# A nanobody against tissue alpha-L-fucosidase, mutation by mutation

The starting design was a 124-residue nanobody modelled against part of tissue alpha-L-fucosidase, an enzyme that removes fucose from glycans.

Target: MMPDLAFLAEFHCVCSLQELVQTVSLGGNYLLNIGPTKDGLIVPIFQERLLALGKWLSINGEAIYASKPWRVQWEKNTTSVWYTSKGSAVYAIFLHWPENGVLNLESPITTSTTKILMLGIQGDLKWSTDPDKGLLISLPQLPPSAVPAEFAWTIKLTGVK

Starting design: EVQLVESGGGLVRAGGSLRLSCAASLRSDTLMITRAGWFRQDPGKEREFVAAISWFGGSTSYPDSVKGRFTISKDNARNAVYLQMNNLKPEDTAVYYCAVKVLDRGDARFLPYWGQGTQVTVSS

Co-folded model of the target and the binder:
Amino acid sequence: MMPDLAFLAEFHCVCSLQELVQTVSLGGNYLLNIGPTKDGLIVPIFQERLLALGKWLSINGEAIYASKPWRVQWEKNTTSVWYTSKGSAVYAIFLHWPENGVLNLESPITTSTTKILMLGIQGDLKWSTDPDKGLLISLPQLPPSAVPAEFAWTIKLTGVK
Amino acid sequence: EVQLVESGGGLVRAGGSLRLSCAASLRSDTLMITRAGWFRQDPGKEREFVAAISWFGGSTSYPDSVKGRFTISKDNARNAVYLQMNNLKPEDTAVYYCAVKVLDRGDARFLPYWGQGTQVTVSS
Repeated sequence: MMPDLAFLAEFHCVCSLQELVQTVSLGGNYLLNIGPTKDGLIVPIFQERLLALGKWLSINGEAIYASKPWRVQWEKNTTSVWYTSKGSAVYAIFLHWPENGVLNLESPITTSTTKILMLGIQGDLKWSTDPDKGLLISLPQLPPSAVPAEFAWTIKLTGVK
Repeated sequence: EVQLVESGGGLVRAGGSLRLSCAASLRSDTLMITRAGWFRQDPGKEREFVAAISWFGGSTSYPDSVKGRFTISKDNARNAVYLQMNNLKPEDTAVYYCAVKVLDRGDARFLPYWGQGTQVTVSS
């Protein structure tokens, strides 16, 4: 019964990393809708989510803090890609790791100065363009068992339109 | 803005199977389902979590009481959610509710929607 209350509450509130990303991309204000139980305790699943959010922000916070919606807020044809911007930088935050290790983005337009990297990982990512799919980004190797469920990853794009 | 219609409930003997269906109608093109689930409730008690599925990633979650017996699935093209219930037990008797969590991209708000419920009765 106690774990079921947490899952029921999840349908009534904004309380996950992925929902933070979607909210910020749309220009909304992220409000943590997690209250303590009537005993003054935060339900353990929400405690776990808060800790994971803080850890994620320590690496990915530049895409969130003081960011603005980009001209395109999400990708229509790519599963769960959400955009923010800060200055001339564009952040593509994806919520589903593609099975073939290639992220396709239809919205960014590359230039001669385009640089693409993943926050938290050193080195530029390789990329190319395709007439039908747009920008194709080769992702780094994902460790098979290290990734939490319902996670998010941030691509920083500079020199794009 | 969202209407959910459940079907597929009924009476079944212990050890049997049922498949519940839930069809969602979204009244605005700014709405998107982000998560779907099934809950169940005995009269006078709080709703109990049964299954959840992430709409785009497809990851699923179940409590121990149904794990291995129940399978949630979805059909994104039809905005439909299903619950395959196998090896049913009398304690699975309840009203089963479909739920979806919907993001309105127009105002960045997440809201839950619930169906009316469908009765499942498992006789011993």

Numbering runs sequentially along each chain, without an antibody scheme. All structures and changes in binding came from computation, not experiment.

The nanobody lay across two helical stretches of the target. Its framework aromatics Phe39, Phe49 and Trp114 covered the patch around target Phe7, Leu8 and Phe11, while CDR3 ran along target Glu19, Gln22 and Leu26 toward Trp74 and Trp82. Binder Arg35 formed salt bridges with target Glu10 and Glu150, and binder Lys101 with target Glu19.

Each round mutated the working design, the best nanobody so far.

## Round 1: Ala36Tyr and Phe110His

Ala36 in CDR1 grazed target Phe11, and Phe110 in CDR3 lay against target Val14, Glu19 and Gln22. The pair ranked lower and was dropped. The variant could not be placed reliably, so either tyrosine's bulk or histidine's polarity might have been responsible.

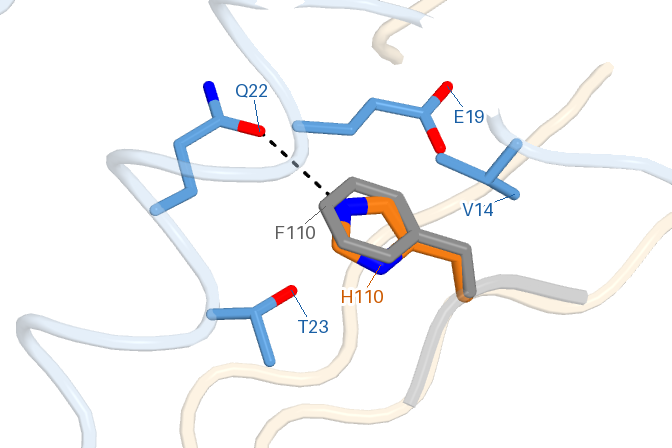
Phe110His near target Val14, Glu19, Gln22 and Thr23, with the old side chain gray, the new one orange and target residues blue. Dashes in these pictures mark polar contacts in a single prediction; a bond that most other predictions lack is treated as absent in the text.

## Round 2: Thr34Val and Phe110Tyr

Thr34 in CDR1 only brushed target Gln22, which Phe110 also contacted. The predicted effect was negative. One mutation removed a hydroxyl and the other added one, but without a dependable model neither could be blamed.

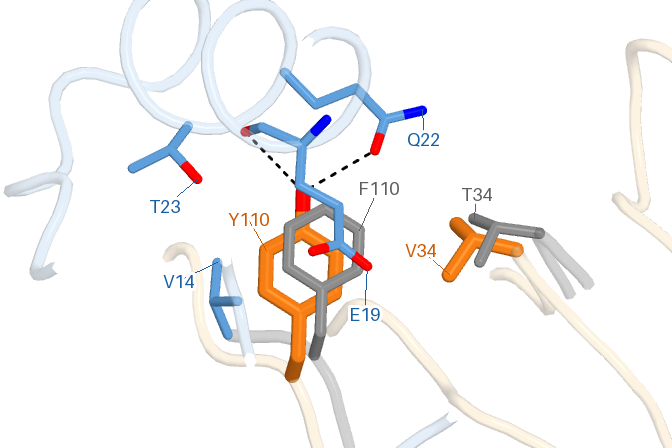
Phe110Tyr and Thr34Val with target Val14, Glu19, Gln22 and Thr23.

## Round 3: Arg105Trp

Arg105 in CDR3 rested on target Leu26, Trp74 and Trp82. Tryptophan was predicted to bind far more weakly, and its pose was uncertain. A flexible, charged arginine can lie along aromatic faces in ways a rigid indole perhaps could not.

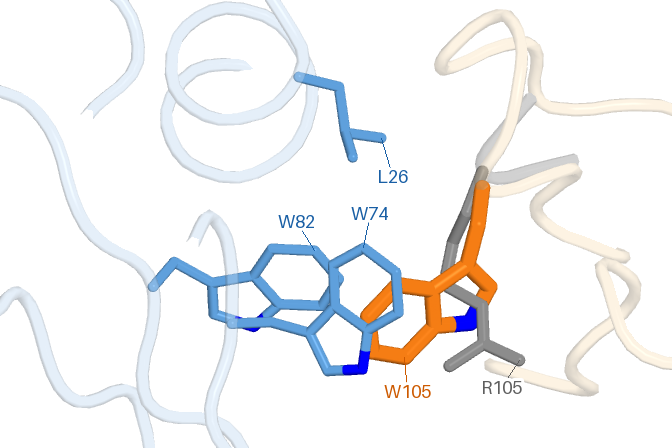
Arg105Trp, laid onto the earlier design's pose, beside target Leu26, Trp74 and Trp82.

## Round 4: Arg35Lys and Leu103Val

Arg35 in CDR1 bridged target Glu10 and Glu150 and touched Phe11; Leu103 in CDR3 met target Gln22, Leu26 and Trp82. This variant came out far behind in the prediction, with no trustworthy placement. Both swaps look conservative, but lysine lacks arginine's forked hydrogen-bonding head and valine lacks leucine's reach.

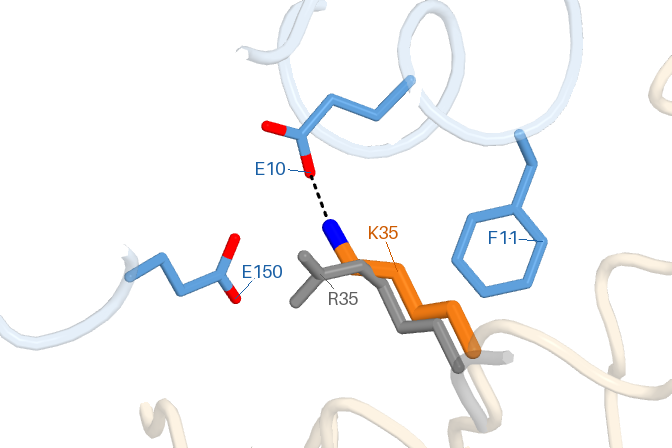
Arg35Lys with target Glu10, Phe11 and Glu150.

## Round 5: Thr34Asn and Pro112Ala

Thr34 sat at the edge of target Gln22, and Pro112 in CDR3 leaned on target Phe11 and His12. Predicted binding was essentially unchanged, so the starting design stayed. Asn34 hydrogen-bonded to Gln22, and binder Ala112 and Trp114 reached target Phe7, but binder Phe39 and Phe49 lost some packing. Gains and losses may have cancelled.

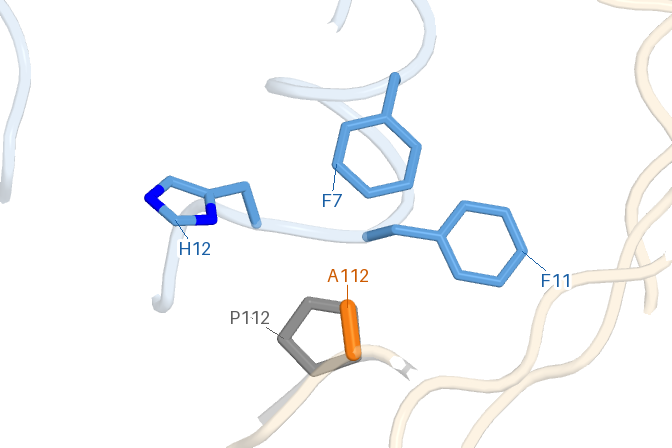
Pro112Ala with target Phe7, Phe11 and His12.

## Round 6: Ser54Val and Phe56Ser

In CDR2, Ser54 hardly reached target Glu150, and Phe56 touched target Thr79. The pair was predicted to bind better and became the working design. Val54 now pressed against Glu150, Ser56 hydrogen-bonded to target Ser80, and binder Ser59 met target Ala149, although Phe110 left target Gln22. CDR2 probably sat more snugly, through either mutation or both.

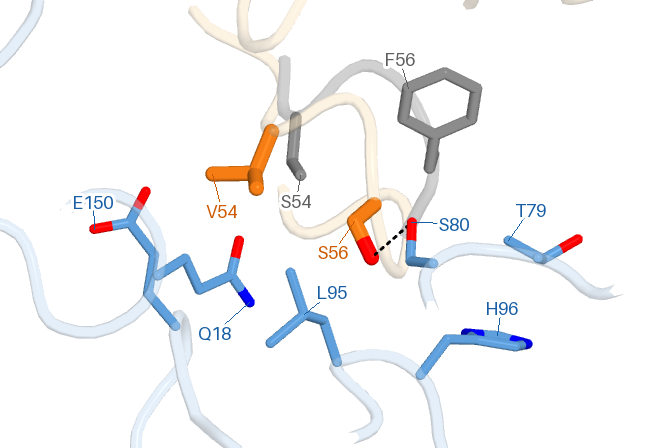
Phe56Ser and Ser54Val with target Gln18, Thr79, Ser80, Leu95, His96 and Glu150.

## Round 7: Gly57Ser and Ser61Glu

These CDR2 residues made only glancing contact, Gly57 with target His96 and Ser61 with target Glu10. The variant ranked lower. Ser57 hydrogen-bonded to the backbone of target Ala149 and Glu61 touched target Phe7, but Ser56 lost its bond to target Ser80. That loss, or added negative charge near an acidic surface, may have outweighed the gains.

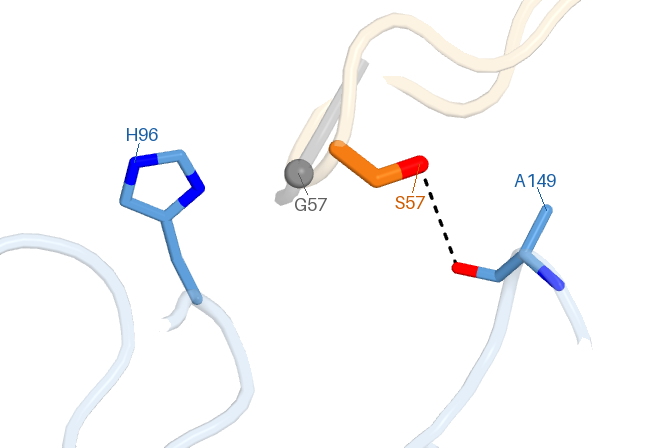
Gly57Ser with target His96 and Ala149.

## Round 8: Leu103Arg and Pro112Phe

Leu103 contacted target Gln22 and Leu26, while Pro112 now just skimmed target Phe11. The predicted effect was strongly negative, and no reliable complex emerged. Charge beside the target's leucine or crowding by the new ring could have contributed.

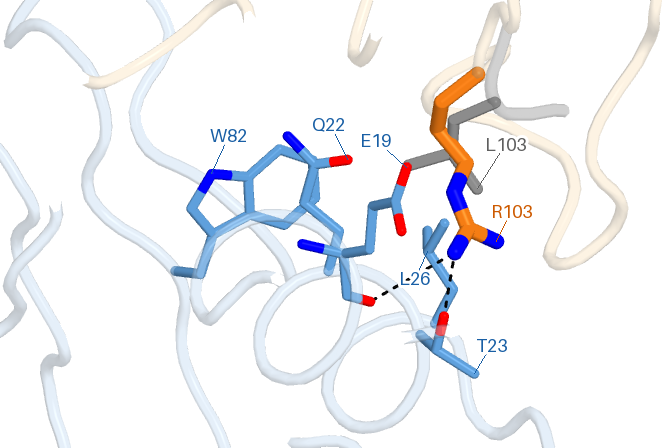
Leu103Arg with target Glu19, Gln22, Thr23, Leu26 and Trp82.

## Round 9: Val54Trp and Arg105Tyr

Val54 lay against target Glu150, and Arg105 across target Leu26, Trp74 and Trp82. Together the mutations ranked far lower. The pose was unresolved, leaving open which aromatic replacement fitted poorly.

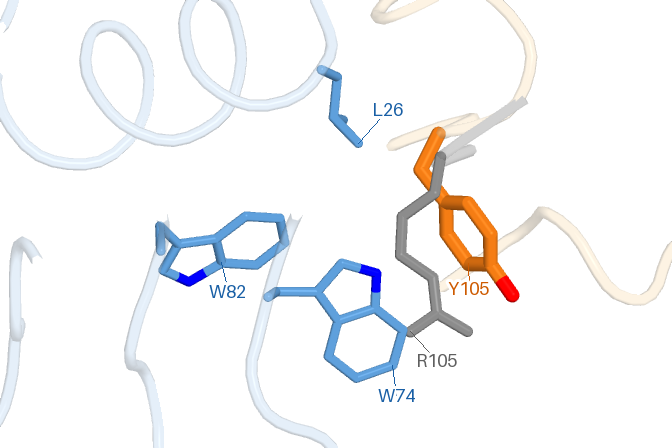
Arg105Tyr with target Leu26, Trp74 and Trp82.

## Round 10: Met32Ile and Phe110Arg

Met32 in CDR1 touched target Trp82, and Phe110 rested on target Glu19. The variant was predicted to bind much worse and could not be positioned with confidence. Placing arginine near a glutamate did not suffice, though isoleucine's branching may also have been costly.

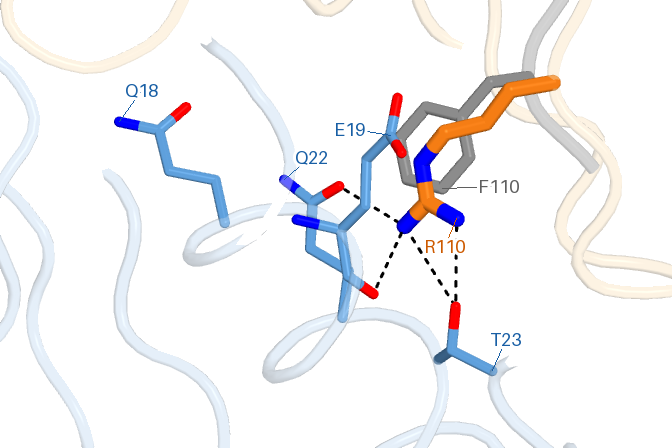
Phe110Arg with target Gln18, Glu19, Gln22 and Thr23.

## Round 11: Arg105Tyr

This time the arginine spanning target Leu26, Trp74 and Trp82 was replaced alone. Tyrosine came out behind in the prediction. It kept Leu26 and Trp74 but missed Trp82, and binder Ser59 left target Ala149. As with tryptophan, a ring seemed a poor substitute for arginine's reach and charge. The steeper fall in round 9 suggested that Val54Trp had added its own penalty.

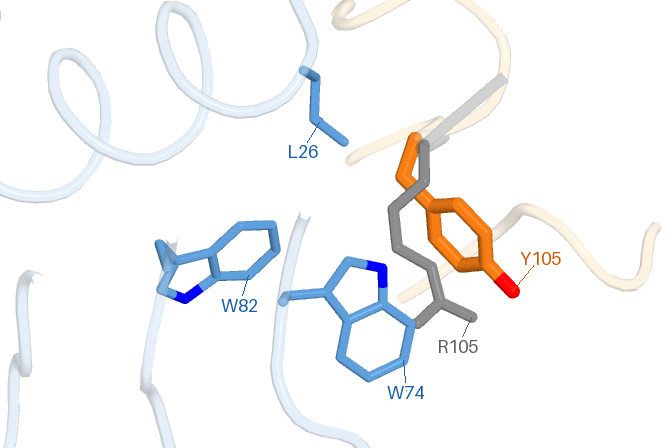
The single mutation Arg105Tyr beside target Leu26, Trp74 and Trp82.

## Round 12: Leu103Ile

Leu103 sat against target Gln22 and Leu26. Its isomer was predicted to bind more weakly. Ile103 retained Leu26 but lost Gln22, suggesting that shape mattered here as well as hydrophobicity.

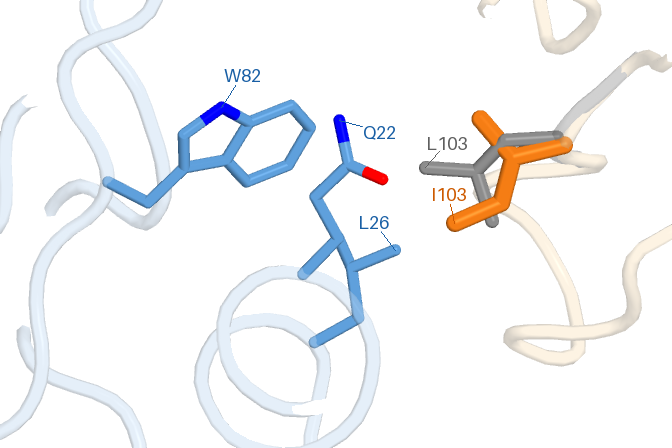
Leu103Ile with target Gln22, Leu26 and Trp82.

## Round 13: Arg35Asn and Phe110Tyr

Arg35 paired with target Glu10 and Glu150, bonded to Glu10's backbone and touched Phe11, despite lying near target Arg49. Phe110 contacted target Glu19. The variant ranked far lower, without a credible pose. Asparagine cannot form salt bridges, a plausible cause, but Tyr110 had also featured in an earlier decline.

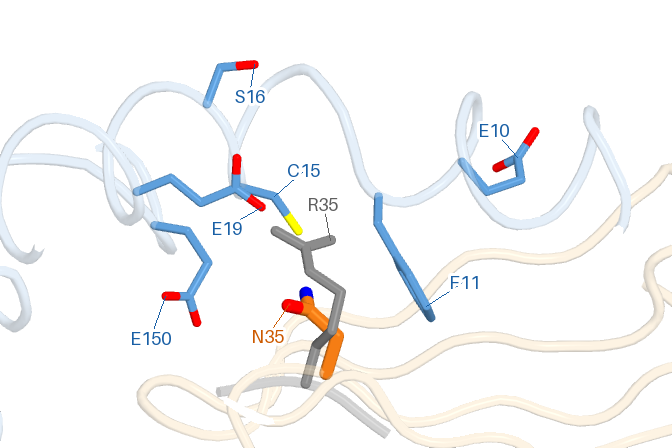
Arg35Asn with target Glu10, Phe11, Cys15, Ser16, Glu19 and Glu150.

## Round 14: Ser56Tyr and Ala108Ile

Ser56 hydrogen-bonded to target Ser80, and Ala108 in CDR3 touched target Leu26. The predicted effect was positive, and both were carried forward. Tyr56 lay against target Thr79, Ser80 and Leu95, with a backbone hydrogen bond to target Gln18. Ile108 covered target Thr23 as well as Leu26, and binder Ser59 bonded to the backbone of target Ala149. Both larger side chains probably filled available space, though their contributions were not separated.

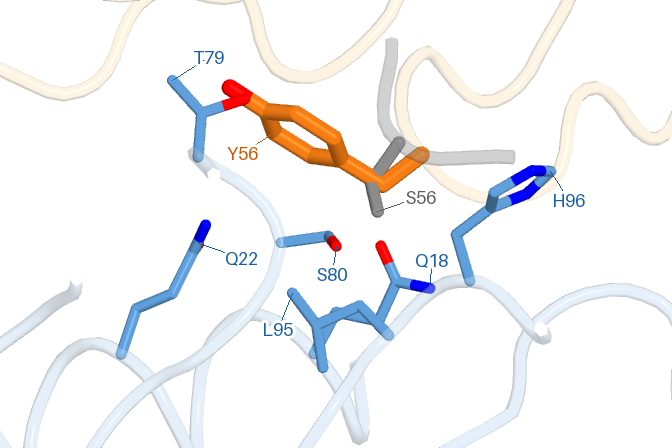
Ser56Tyr with target Gln18, Gln22, Thr79, Ser80, Leu95 and His96.

## Round 15: Ala52Pro

Ala52 in CDR2 rested against target Glu10. With proline the nanobody was predicted to bind more tightly, and this became the working design. Pro52 kept the same partner, while the binder's Gly58 replaced Ser59 at target Ala149, making a backbone-to-backbone hydrogen bond. Binder Phe49 also took over from Phe39 on target Phe11. Proline may have helped by restraining CDR2 in a suitable shape.

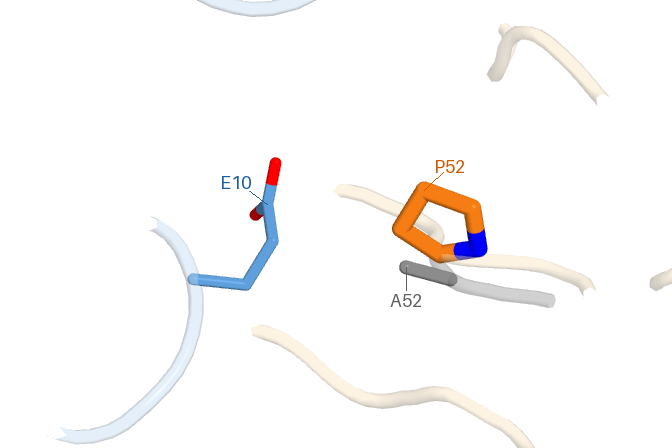
Ala52Pro beside target Glu10.

## Round 16: Phe110Gly

Phe110 now lay on target Val14 and Glu19. Glycine came out far behind in the prediction, with no dependable pose. Removing the ring probably left a gap and loosened CDR3.

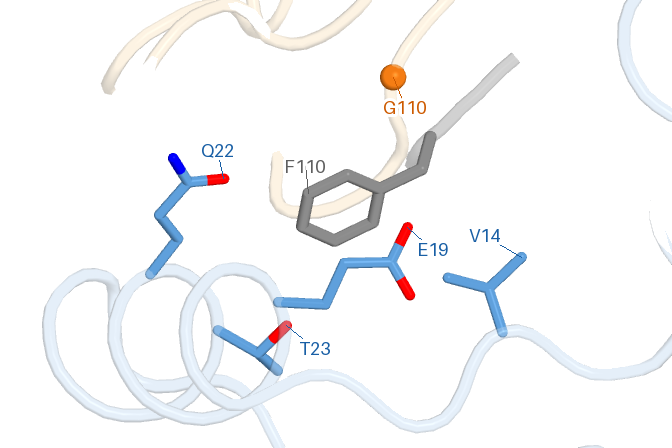
Phe110Gly with target Val14, Glu19, Gln22 and Thr23.

## The final design

The best design, from round 15, differed from the start by Ala52Pro, Ser54Val, Phe56Tyr and Ala108Ile. It ranked far higher than the start, although its predicted interface was only moderately confident.

Final design: EVQLVESGGGLVRAGGSLRLSCAASLRSDTLMITRAGWFRQDPGKEREFVAPIVWYGGSTSYPDSVKGRFTISKDNARNAVYLQMNNLKPEDTAVYYCAVKVLDRGDIRFLPYWGQGTQVTVSS

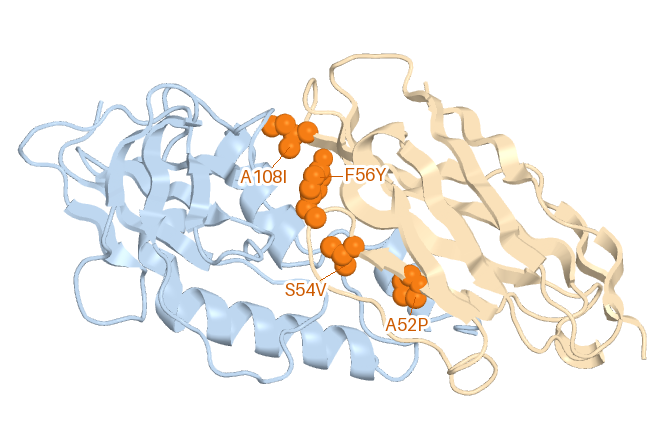
The final complex, with the target pale blue, the binder pale orange and side chains that differ from the start as orange spheres.

## What this target wants from a binder

The predictions favored keeping the existing core: binder Phe110 on target Val14 and Glu19, Leu103 on target Gln22 and Leu26, and Arg105 on target Leu26 and Trp74. Every variant that replaced one of these ranked lower, including a single mutation at each. Binder Arg35 between target Glu10 and Glu150 also appeared important, though it was never mutated alone. The Lys101 salt bridge to target Glu19 and the framework aromatics over target Phe7 and Phe11 persisted but went untested.

Predicted gains came from around that core: proline at binder position 52 and, as members of pairs, compact valine at 54, tyrosine at 56 and hydrophobic isoleucine at 108. The predictions argued against aromatics at 105, isoleucine at 103, losing the ring at 110 and, less directly, tryptophan at 54.